# Side-chain replacements in an antibody Fv directed at a Thalassospira tail protein

The target was a tail protein from Thalassospira, or possibly one domain of it. The site comprised helical surfaces and adjoining loops, including the C-terminal end of the sequence.

Target sequence: MALKSPLPYGTDKTLDKITVRRPLSGDLRGVKLTQLAELDTNVLFILLPRITMPAINESHVQQLDARDALAIMQEISVNFFTE

Starting Fv: VH: QVQLQQSDAELVKPGASVKISCKASGYTFTDRPMHWVKQKPEQGLEWIGYILPEEDYAKYNEKFKGKATLTADKSSSTAYMQLNSLTSEDSAVYFCKMVRSRYWGQGTTLTVSS VL: DIVMTQSQKFMSTSLGNRVSVTCKASQNVGKYLAWFQQKPGQSPKTLIYSASTRHSGVPDRFTGSGSGTDFTLTINNVQSEDLAEYFCQQGIKLPLTFGGGTKLEIK

Co-folded model of the target and the binder:
Amino acid sequence: MALKSPLPYGTDKTLDKITVRRPLSGDLRGVKLTQLAELDTNVLFILLPRITMPAINESHVQQLDARDALAIMQEISVNFFTE
Amino acid sequence: QVQLQQSDAELVKPGASVKISCKASGYTFTDRPMHWVKQKPEQGLEWIGYILPEEDYAKYNEKFKGKATLTADKSSSTAYMQLNSLTSEDSAVYFCKMVRSRYWGQGTTLTVSS
Amino acid sequence: DIVMTQSQKFMSTSLGNRVSVTCKASQNVGKYLAWFQQKPGQSPKTLIYSASTRHSGVPDRFTGSGSGTDFTLTINNVQSEDLAEYFCQQGIKLPLTFGGGTKLEIK
Repeated sequence: MALKSPLPYGTDKTLDKITVRRPLSGDLRGVKLTQLAELDTNVLFILLPRITMPAINESHVQQLDARDALAIMQEISVNFFTE
Repeated sequence: QVQLQQSDAELVKPGASVKISCKASGYTFTDRPMHWVKQKPEQGLEWIGYILPEEDYAKYNEKFKGKATLTADKSSSTAYMQLNSLTSEDSAVYFCKMVRSRYWGQGTTLTVSS
Repeated sequence: DIVMTQSQKFMSTSLGNRVSVTCKASQNVGKYLAWFQQKPGQSPKTLIYSASTRHSGVPDRFTGSGSGTDFTLTINNVQSEDLAEYFCQQGIKLPLTFGGGTKLEIK
């Protein structure tokens, strides 16, 4: 997915897109489904390091634009509503 | 895959309450939301709400707050929907639907008649 | 609430033909759009999710397309068992909302 605000990545790179895969049950360890249901963006600090390409860490998650964070949450949460 | 068996059709009088059940069999009942949907004859579908059985957490369509109450019994893998203060507008077929399931419950017909 | 509109309430076709059922959202729903099939006297079952992904066991002749606000379910080589009502549903925002349905007849 394309980011509205490019994400600093390392010392001299930026990411203008990241790929977020569907979480498997192991990826959800430490995550409550109510966090996904309520669009609680705090869950991204747990999930995104596990399911992104290229891999991003907690520091990168802290730098996400709020619009990008919400869009990522909606992508992950589709599993509750349409599958 | 999950299989959903709903309770039998109900015929009730206005002002009464009814509790419809949805028993899940298959893999894990507590891993995903159970949705409830209303279908009136010859009409479209309305989403009522869902329950997360493990968390005992329900979310409702605003139109059904006060009308519907969603609960679950984890030990029997059964979700419940109670409908209160019934009127003829509540006459419909009600379905349960598990997330990640192709098939819905078979439906429970509720008839509210004076 | 996001209003889902299926402008064709009834459609009629012949065996082997191609038919397209349309669905329009009142606001952008991205790819979070599902299609359901309800045969006479039966409960609905899922055909398509995420706009274009077929659920397991759904024949290849069912295809979904579109994103944003305009979506299409295409049924190629229509078979007699496709006699049903077809509904779209958006999954991006609560409350989840459905289209009014399109009833497919086979003459």

All structures were generated computationally, and effects on binding were predicted from them, not measured. Binder residues carry the prefix H: (heavy chain) or L: (light chain) and are numbered sequentially along each chain; target residues have no prefix.

In the starting model, CDR-H2 lay against Leu33, Thr34, Glu38 and Phe81, while H:Pro33 touched Phe80. H:Arg100 and L:Tyr49 met Glu83, and L:Tyr32 contacted Glu75 and Val78. Each trial modified the best design so far, termed the template, and was compared with it.

## 1. H:L52I

For this binder, H:L52I was predicted to be binding-neutral. The leucine, in CDR-H2, had rested on Leu33 and Thr34; its isomer kept Leu33 and exchanged Thr34 for Phe81. New light-chain hydrogen bonds to Thr82 and Glu83 brought no net advantage, and the template was retained.

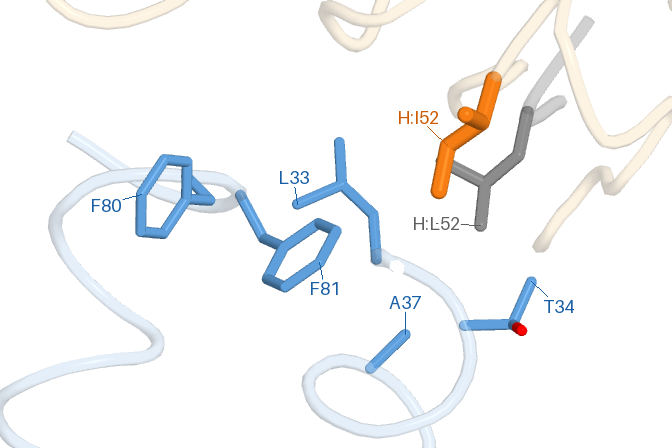
H:L52I is shown near Leu33, Thr34 and Phe81, with the old side chain in gray, the new one in orange and target residues in blue. The close-ups each come from a single predicted structure, whose polar contacts are dashed; a bond that most other predictions lack is treated as absent in the text.

## 2. L:G91K

Following L:G91K, the modelled complex was more stable. The CDR-L3 glycine had only grazed Thr82, whereas lysine lay against it and formed hydrogen bonds involving both residues' backbones. H:His35 and H:Val99 also met Thr82, and H:Lys97 bonded to the Glu83 backbone. Closer engagement of the target's end probably outweighed the contacts lost at Leu33 and Thr34. This variant became the template.

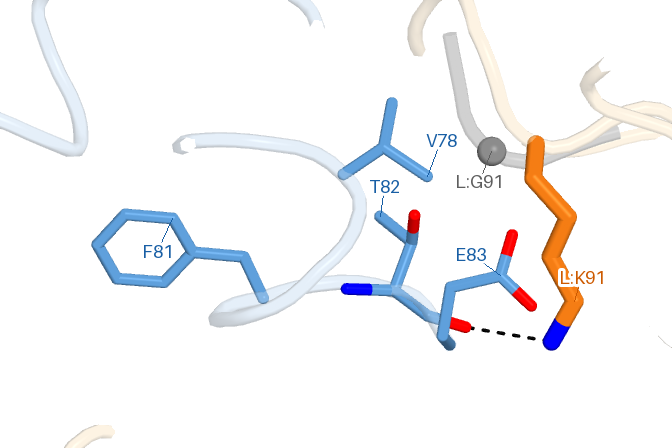
L:G91K is shown with Val78, Phe81, Thr82 and Glu83.

## 3. H:D31S

The H:D31S variant's predicted binding paralleled that of the template. The CDR-H1 aspartate had made only marginal contact with Phe80, and serine was similarly peripheral to Leu33 and Phe80. The charge apparently mattered little in this setting, and the replacement was not kept.

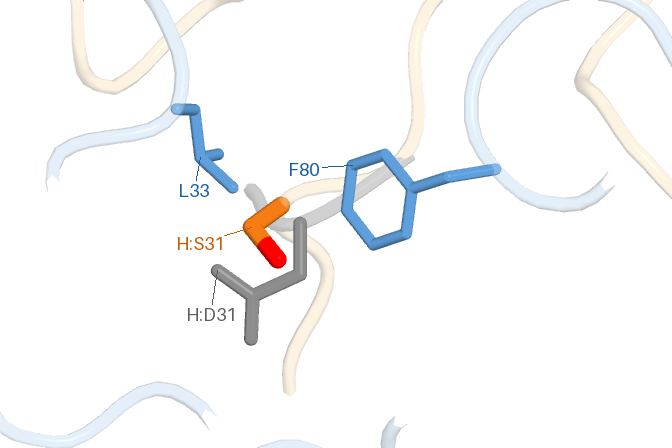
H:D31S is shown beside Leu33 and Phe80.

## 4. L:K31M + L:L96D

L:K31M + L:L96D left the Fv a much weaker predicted binder and was discarded. In the template, L:Lys31 formed a salt bridge with Glu75 and L:Leu96 rested on Thr82. The variant could not be placed reliably on the target. Removing the ion pair or putting a carboxylate at a packing position could each have contributed.

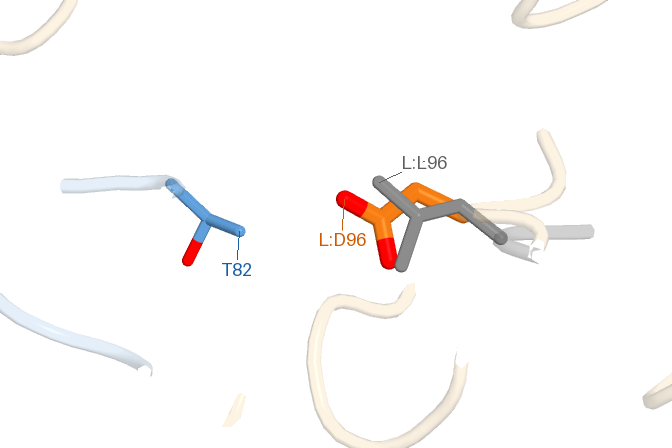
L:L96D is shown beside Thr82.

## 5. H:P33V + H:Y50N + H:K59Y + L:I92V

Together, H:P33V + H:Y50N + H:K59Y + L:I92V were predicted to hinder binding severely and were rejected. H:Pro33 and H:Tyr50 had both pressed against Phe81, while the other two residues scarcely reached the target. Loss of the rings around Phe81 was a plausible cause, although no dependable model of the complex emerged.

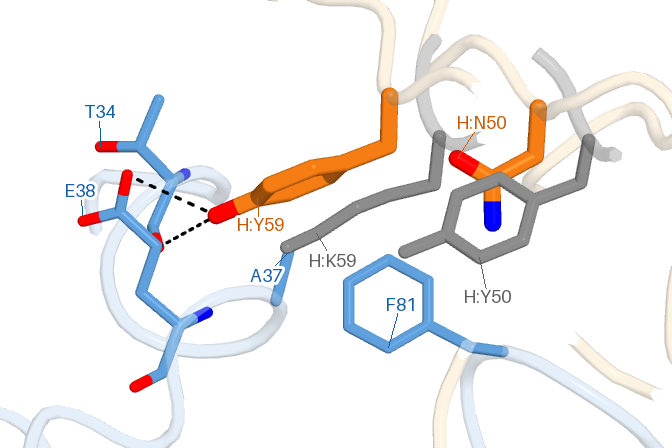
H:K59Y and H:Y50N are shown with Thr34, Ala37, Glu38 and Phe81.

## 6. H:D31I + H:E55L + L:K31Y + L:K91Y

Following H:D31I + H:E55L + L:K31Y + L:K91Y, the complex was computed to be far less stable, and its geometry was uncertain. The set removed the lysines that engaged Glu75 and Thr82, along with the glutamate lying on Leu33 and Thr34. Losing positive charge near an acidic part of the target may have been costly, but no replacement was isolated. The template stood.

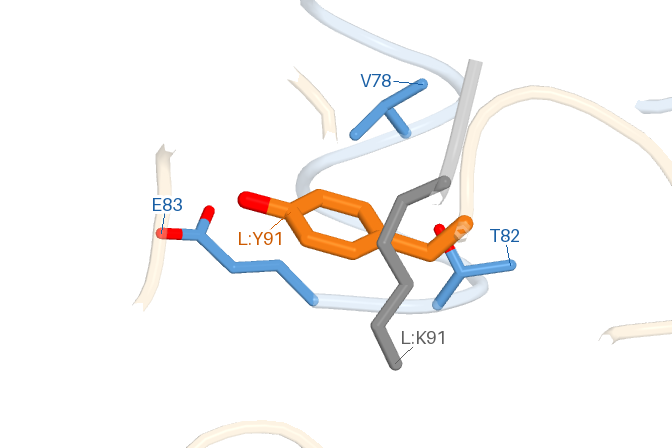
L:K91Y is shown with Val78, Thr82 and Glu83.

## 7. L:I92L

The L:I92L variant matched the template in predicted binding and was not adopted. Both isomers merely brushed Gln74 and Val78, suggesting that branching at this edge of CDR-L3 had little influence.

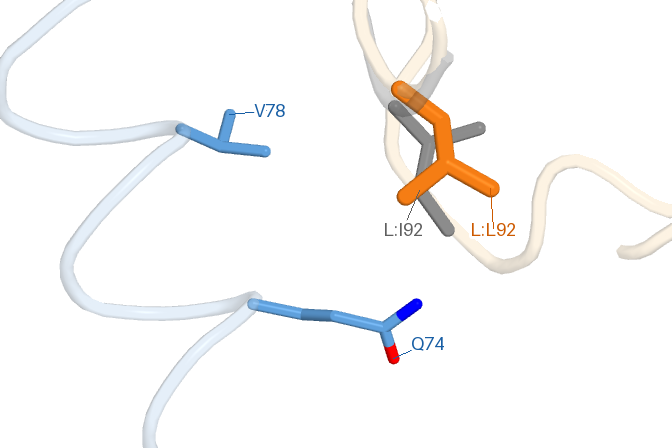
L:I92L is shown beside Gln74 and Val78.

## 8. H:R100N

H:R100N left the Fv a weaker predicted binder and was dropped. Despite their like charges, the CDR-H3 arginine had lain against Arg22, and it had hydrogen-bonded to the backbones of Asn79 and Phe80. The shorter asparagine kept the main-chain bond to Glu83 but lost those contacts, while H:His35 and H:Val99 withdrew from Thr82. Arginine's reach therefore seemed to offset any repulsion.

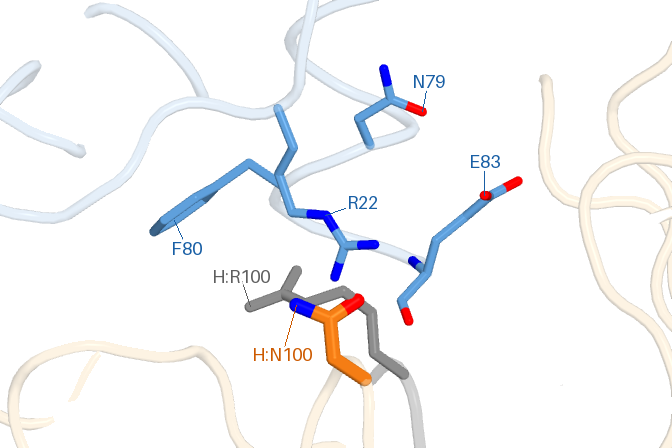
H:R100N is shown with Arg22, Asn79, Phe80 and Glu83.

## 9. H:R100T + L:K91T

For this binder, H:R100T + L:K91T was predicted to hinder binding. H:Thr100 retained only a glancing contact with Glu83. L:Thr91 still touched Thr82 and bonded to it through its own backbone, but the bond to the target's backbone was gone. Both threonines were probably too short to substitute fully, despite restored CDR-H2 contacts with Leu33 and Thr34. Neither was kept.

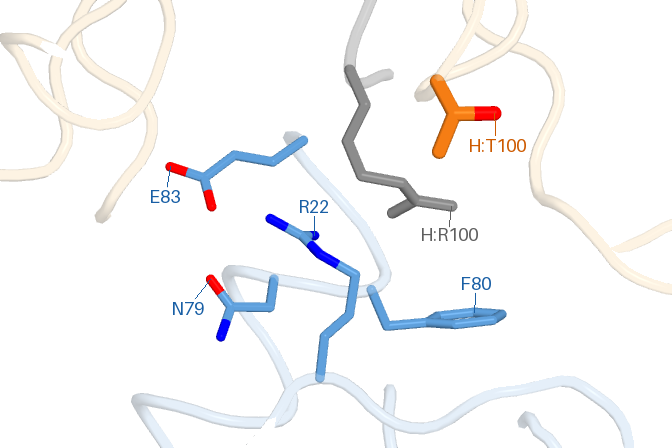
H:R100T is shown with Arg22, Asn79, Phe80 and Glu83.

## 10. H:Y57H + L:K91H

After H:Y57H + L:K91H, the complex was expected to be less stable, so the template remained. H:Tyr57 had covered Thr34, Ala37 and Glu38, hydrogen-bonding to the last, and L:Lys91 had held Thr82. Histidine offers less surface than tyrosine and less reach than lysine, but without a trustworthy binding geometry the cause was unresolved.

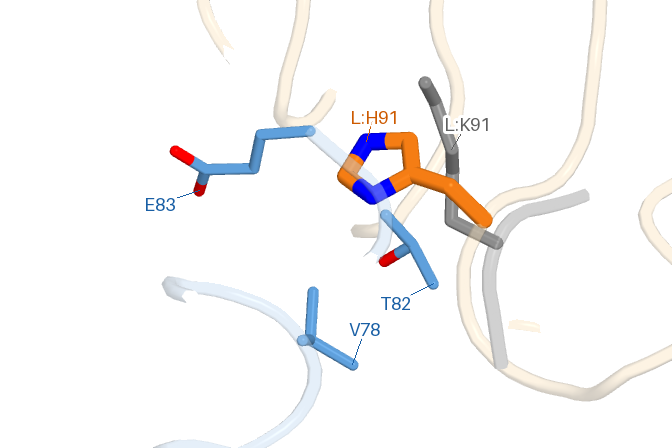
L:K91H is shown with Val78, Thr82 and Glu83.

## 11. H:Y57F + H:A58T

The H:Y57F + H:A58T variant outperformed the template in predicted binding and succeeded it. Lacking the hydroxyl, H:Phe57 gave up Glu38, kept Thr34 and Ala37, and gained Leu33 and Phe81. Neither residue at H:58 contacted the target consistently. A better fit of the ring to this nonpolar patch was the likelier explanation, though an indirect effect of the threonine could not be excluded.

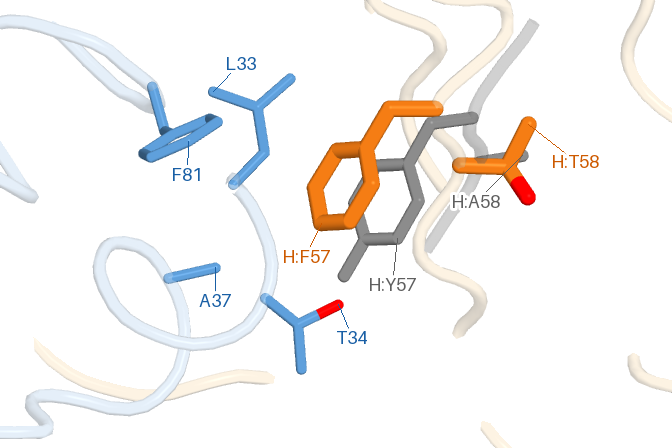
H:Y57F + H:A58T is shown with Leu33, Thr34, Ala37 and Phe81, the old binder superimposed on the new pose.

## 12. H:V99K

H:V99K made the Fv a far weaker predicted binder and was rejected. The CDR-H3 valine had sat against Thr82 and Glu83, and the lysine variant had no well-defined placement. Although Glu83 offered an opposite charge, a long, charged side chain probably could not be accommodated there.

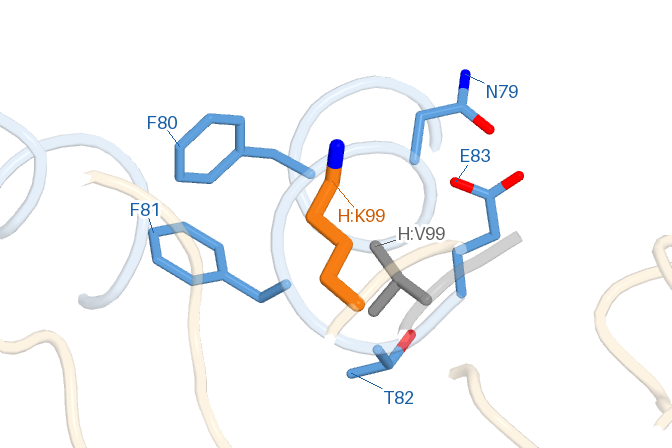
H:V99K is shown with the target segment from Asn79 to Glu83.

## 13. H:T30A + H:R32N + H:L52V + L:I92L

In combination, H:T30A + H:R32N + H:L52V + L:I92L were predicted to help binding, and all were carried forward. H:Val52 kept Leu33 and touched Phe81 in place of Phe80, which H:Pro33 picked up. H:Arg100 lost its bonds to Asn79 and Phe80.

Positions H:30 and H:32 had no persistent target contact before or after, and L:Leu92, neutral alone in trial 7, preserved a contact with Gln74. Repacking around the phenylalanines or reduced positive charge near Arg22 might have explained the gain, but the contributions were not separable.

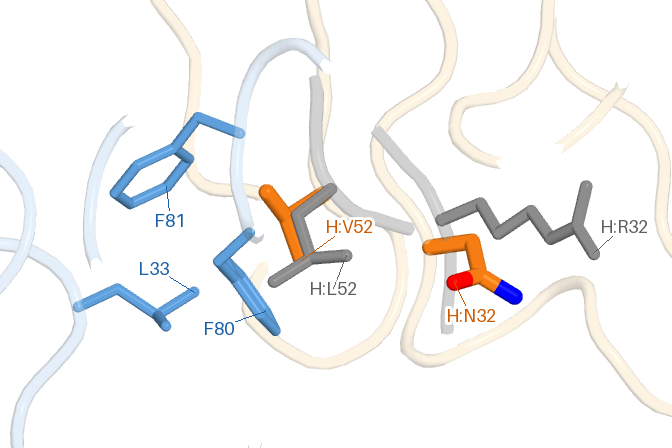
H:L52V and H:R32N are shown with Leu33, Phe80 and Phe81.

## 14. H:R100L + L:Y32P + L:Y49H + L:K91R

Following H:R100L + L:Y32P + L:Y49H + L:K91R, the modelled complex was much less stable. L:Pro32 retained Val78 but lost the tyrosine's contacts with Gln74 and Glu75, including a hydrogen bond. L:Arg91 held Thr82 but lacked the salt bridge that lysine made with Glu83 in this template. H:Leu100 still met Arg22 and Glu83, and framework position L:49 stayed marginal. The losses pointed to L:32 and L:91 without isolating either, and the set was discarded.

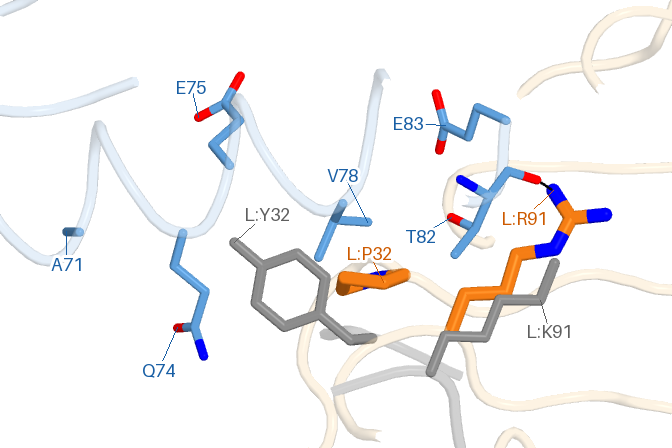
L:K91R and L:Y32P are shown with Gln74, Glu75, Val78, Thr82 and Glu83.

## 15. H:F57W + L:L96R

Predicted binding of the H:F57W + L:L96R variant fell far below that of the template, which was retained. Tryptophan touched only Thr34, forfeiting Leu33, Ala37 and Phe81, and H:Val52 also lost Phe81. L:Arg96 still met Thr82 but introduced a charge where leucine had been. The bulkier ring, the charge or both may have been responsible.

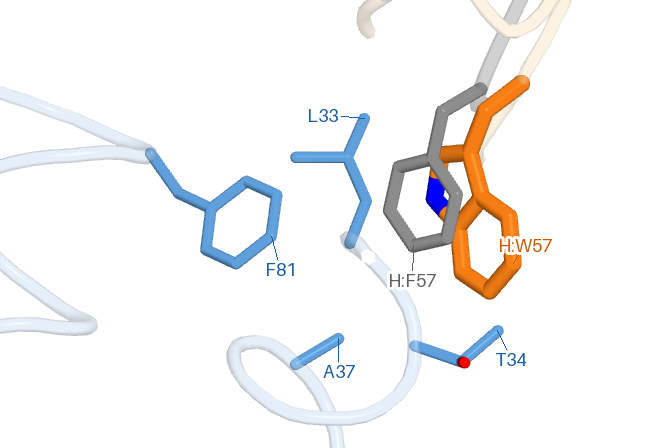
H:F57W is shown with Leu33, Thr34, Ala37 and Phe81.

## 16. L:G30N

L:G30N left the Fv an equally good predicted binder and was not kept. Neither glycine nor asparagine at this CDR-L1 position made lasting contact with the target, consistent with a location outside the interface.

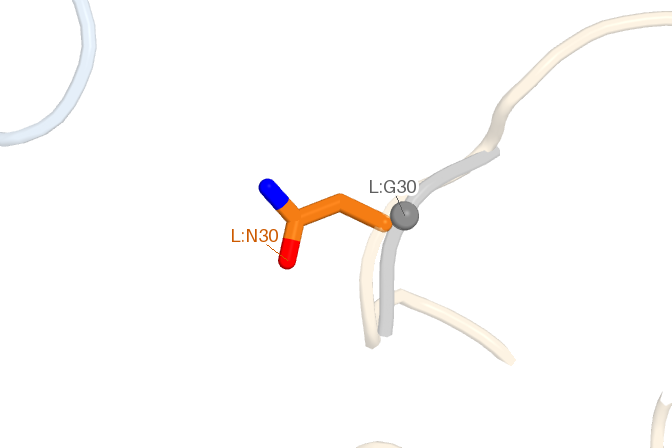
L:G30N is shown with no target residue close enough to be drawn.

## 17. H:V99T + L:Y49F

For this binder, H:V99T + L:Y49F was computed to be binding-neutral. Threonine, similar in shape to valine, preserved the contacts with Thr82 and Glu83, while either ring at L:49 only skimmed Glu83. Taken with trial 12, this suggested that H:99 tolerated some polarity in a compact, uncharged side chain. The template was unchanged.

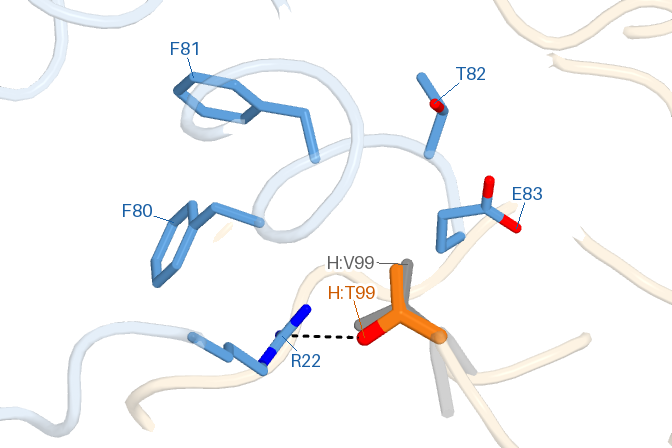
H:V99T is shown with Arg22, Phe80, Phe81, Thr82 and Glu83.

## 18. H:E54L

Following H:E54L, the complex was predicted to be more stable, and the replacement was adopted. The CDR-H2 glutamate had no consistent contact and leucine only grazed Leu28, so direct packing explained little. Elsewhere, H:Asp31 and H:Glu55 gained hydrogen bonds to the backbones of Ser25 and Leu33, respectively, and H:Val52 reached Phe80, although L:Tyr32 lost its packing against Glu75. The benefit may have come from a small resettling of the heavy-chain loops.

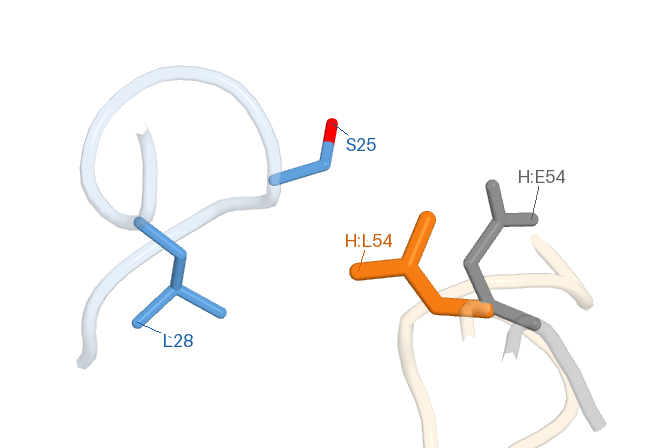
H:E54L is shown beside Ser25 and Leu28.

## Final design and target preferences

The best design came from trial 18 and carried H:T30A + H:R32N + H:L52V + H:E54L + H:Y57F + H:A58T + L:G91K + L:I92L. Its predicted binding was far better than that of the starting Fv, and its interface was modelled with confidence.

Final Fv: VH: QVQLQQSDAELVKPGASVKISCKASGYTFADNPMHWVKQKPEQGLEWIGYIVPLEDFTKYNEKFKGKATLTADKSSSTAYMQLNSLTSEDSAVYFCKMVRSRYWGQGTTLTVSS VL: DIVMTQSQKFMSTSLGNRVSVTCKASQNVGKYLAWFQQKPGQSPKTLIYSASTRHSGVPDRFTGSGSGTDFTLTINNVQSEDLAEYFCQQKLKLPLTFGGGTKLEIK

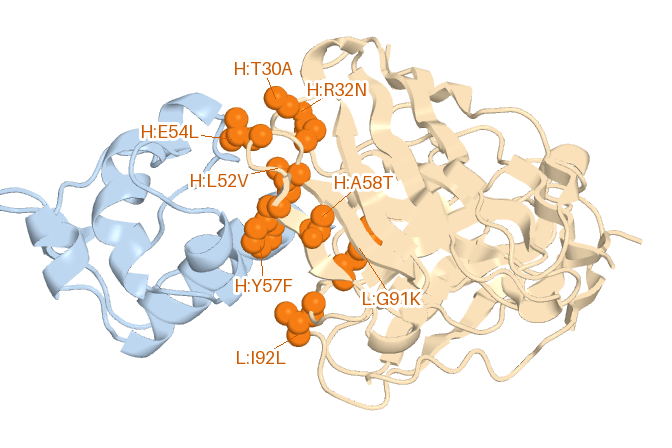
The whole final complex is shown with the target in pale blue, the binder in pale orange and side chains that differ from the start as orange spheres.

The predictions favored a binder that enclosed Thr82 and Glu83. Lysine at L:91 improved on glycine by itself, while its alternatives appeared only in unfavorable combinations. Around it, the preferred residues were compact valine or threonine at H:99, long-reaching arginine at H:100 and nonpolar leucine at L:96, with the untested H:His35 also touching Thr82.

At the hydrophobic patch of Leu33, Ala37, Phe80 and Phe81, the favored arrangement combined the rings of H:Pro33, H:Tyr50 and H:Phe57 with an aliphatic residue at H:52. Leucine was preferred to glutamate at nearby H:54. Polar contacts flanked these regions: L:Lys31 and L:Tyr32 engaged Glu75, and in the final model H:Asp31, H:Asn32 and H:Glu55 hydrogen-bonded to Ser25, Arg22 and Leu33, respectively.

The predictions argued most directly against lysine at H:99 and asparagine at H:100. On the weaker evidence of combined replacements, they also disfavored either charge at L:96, histidine or tryptophan at H:57, loss of the lysine at L:31, and removal of the rings at H:33 and H:50 or the tyrosine at L:32.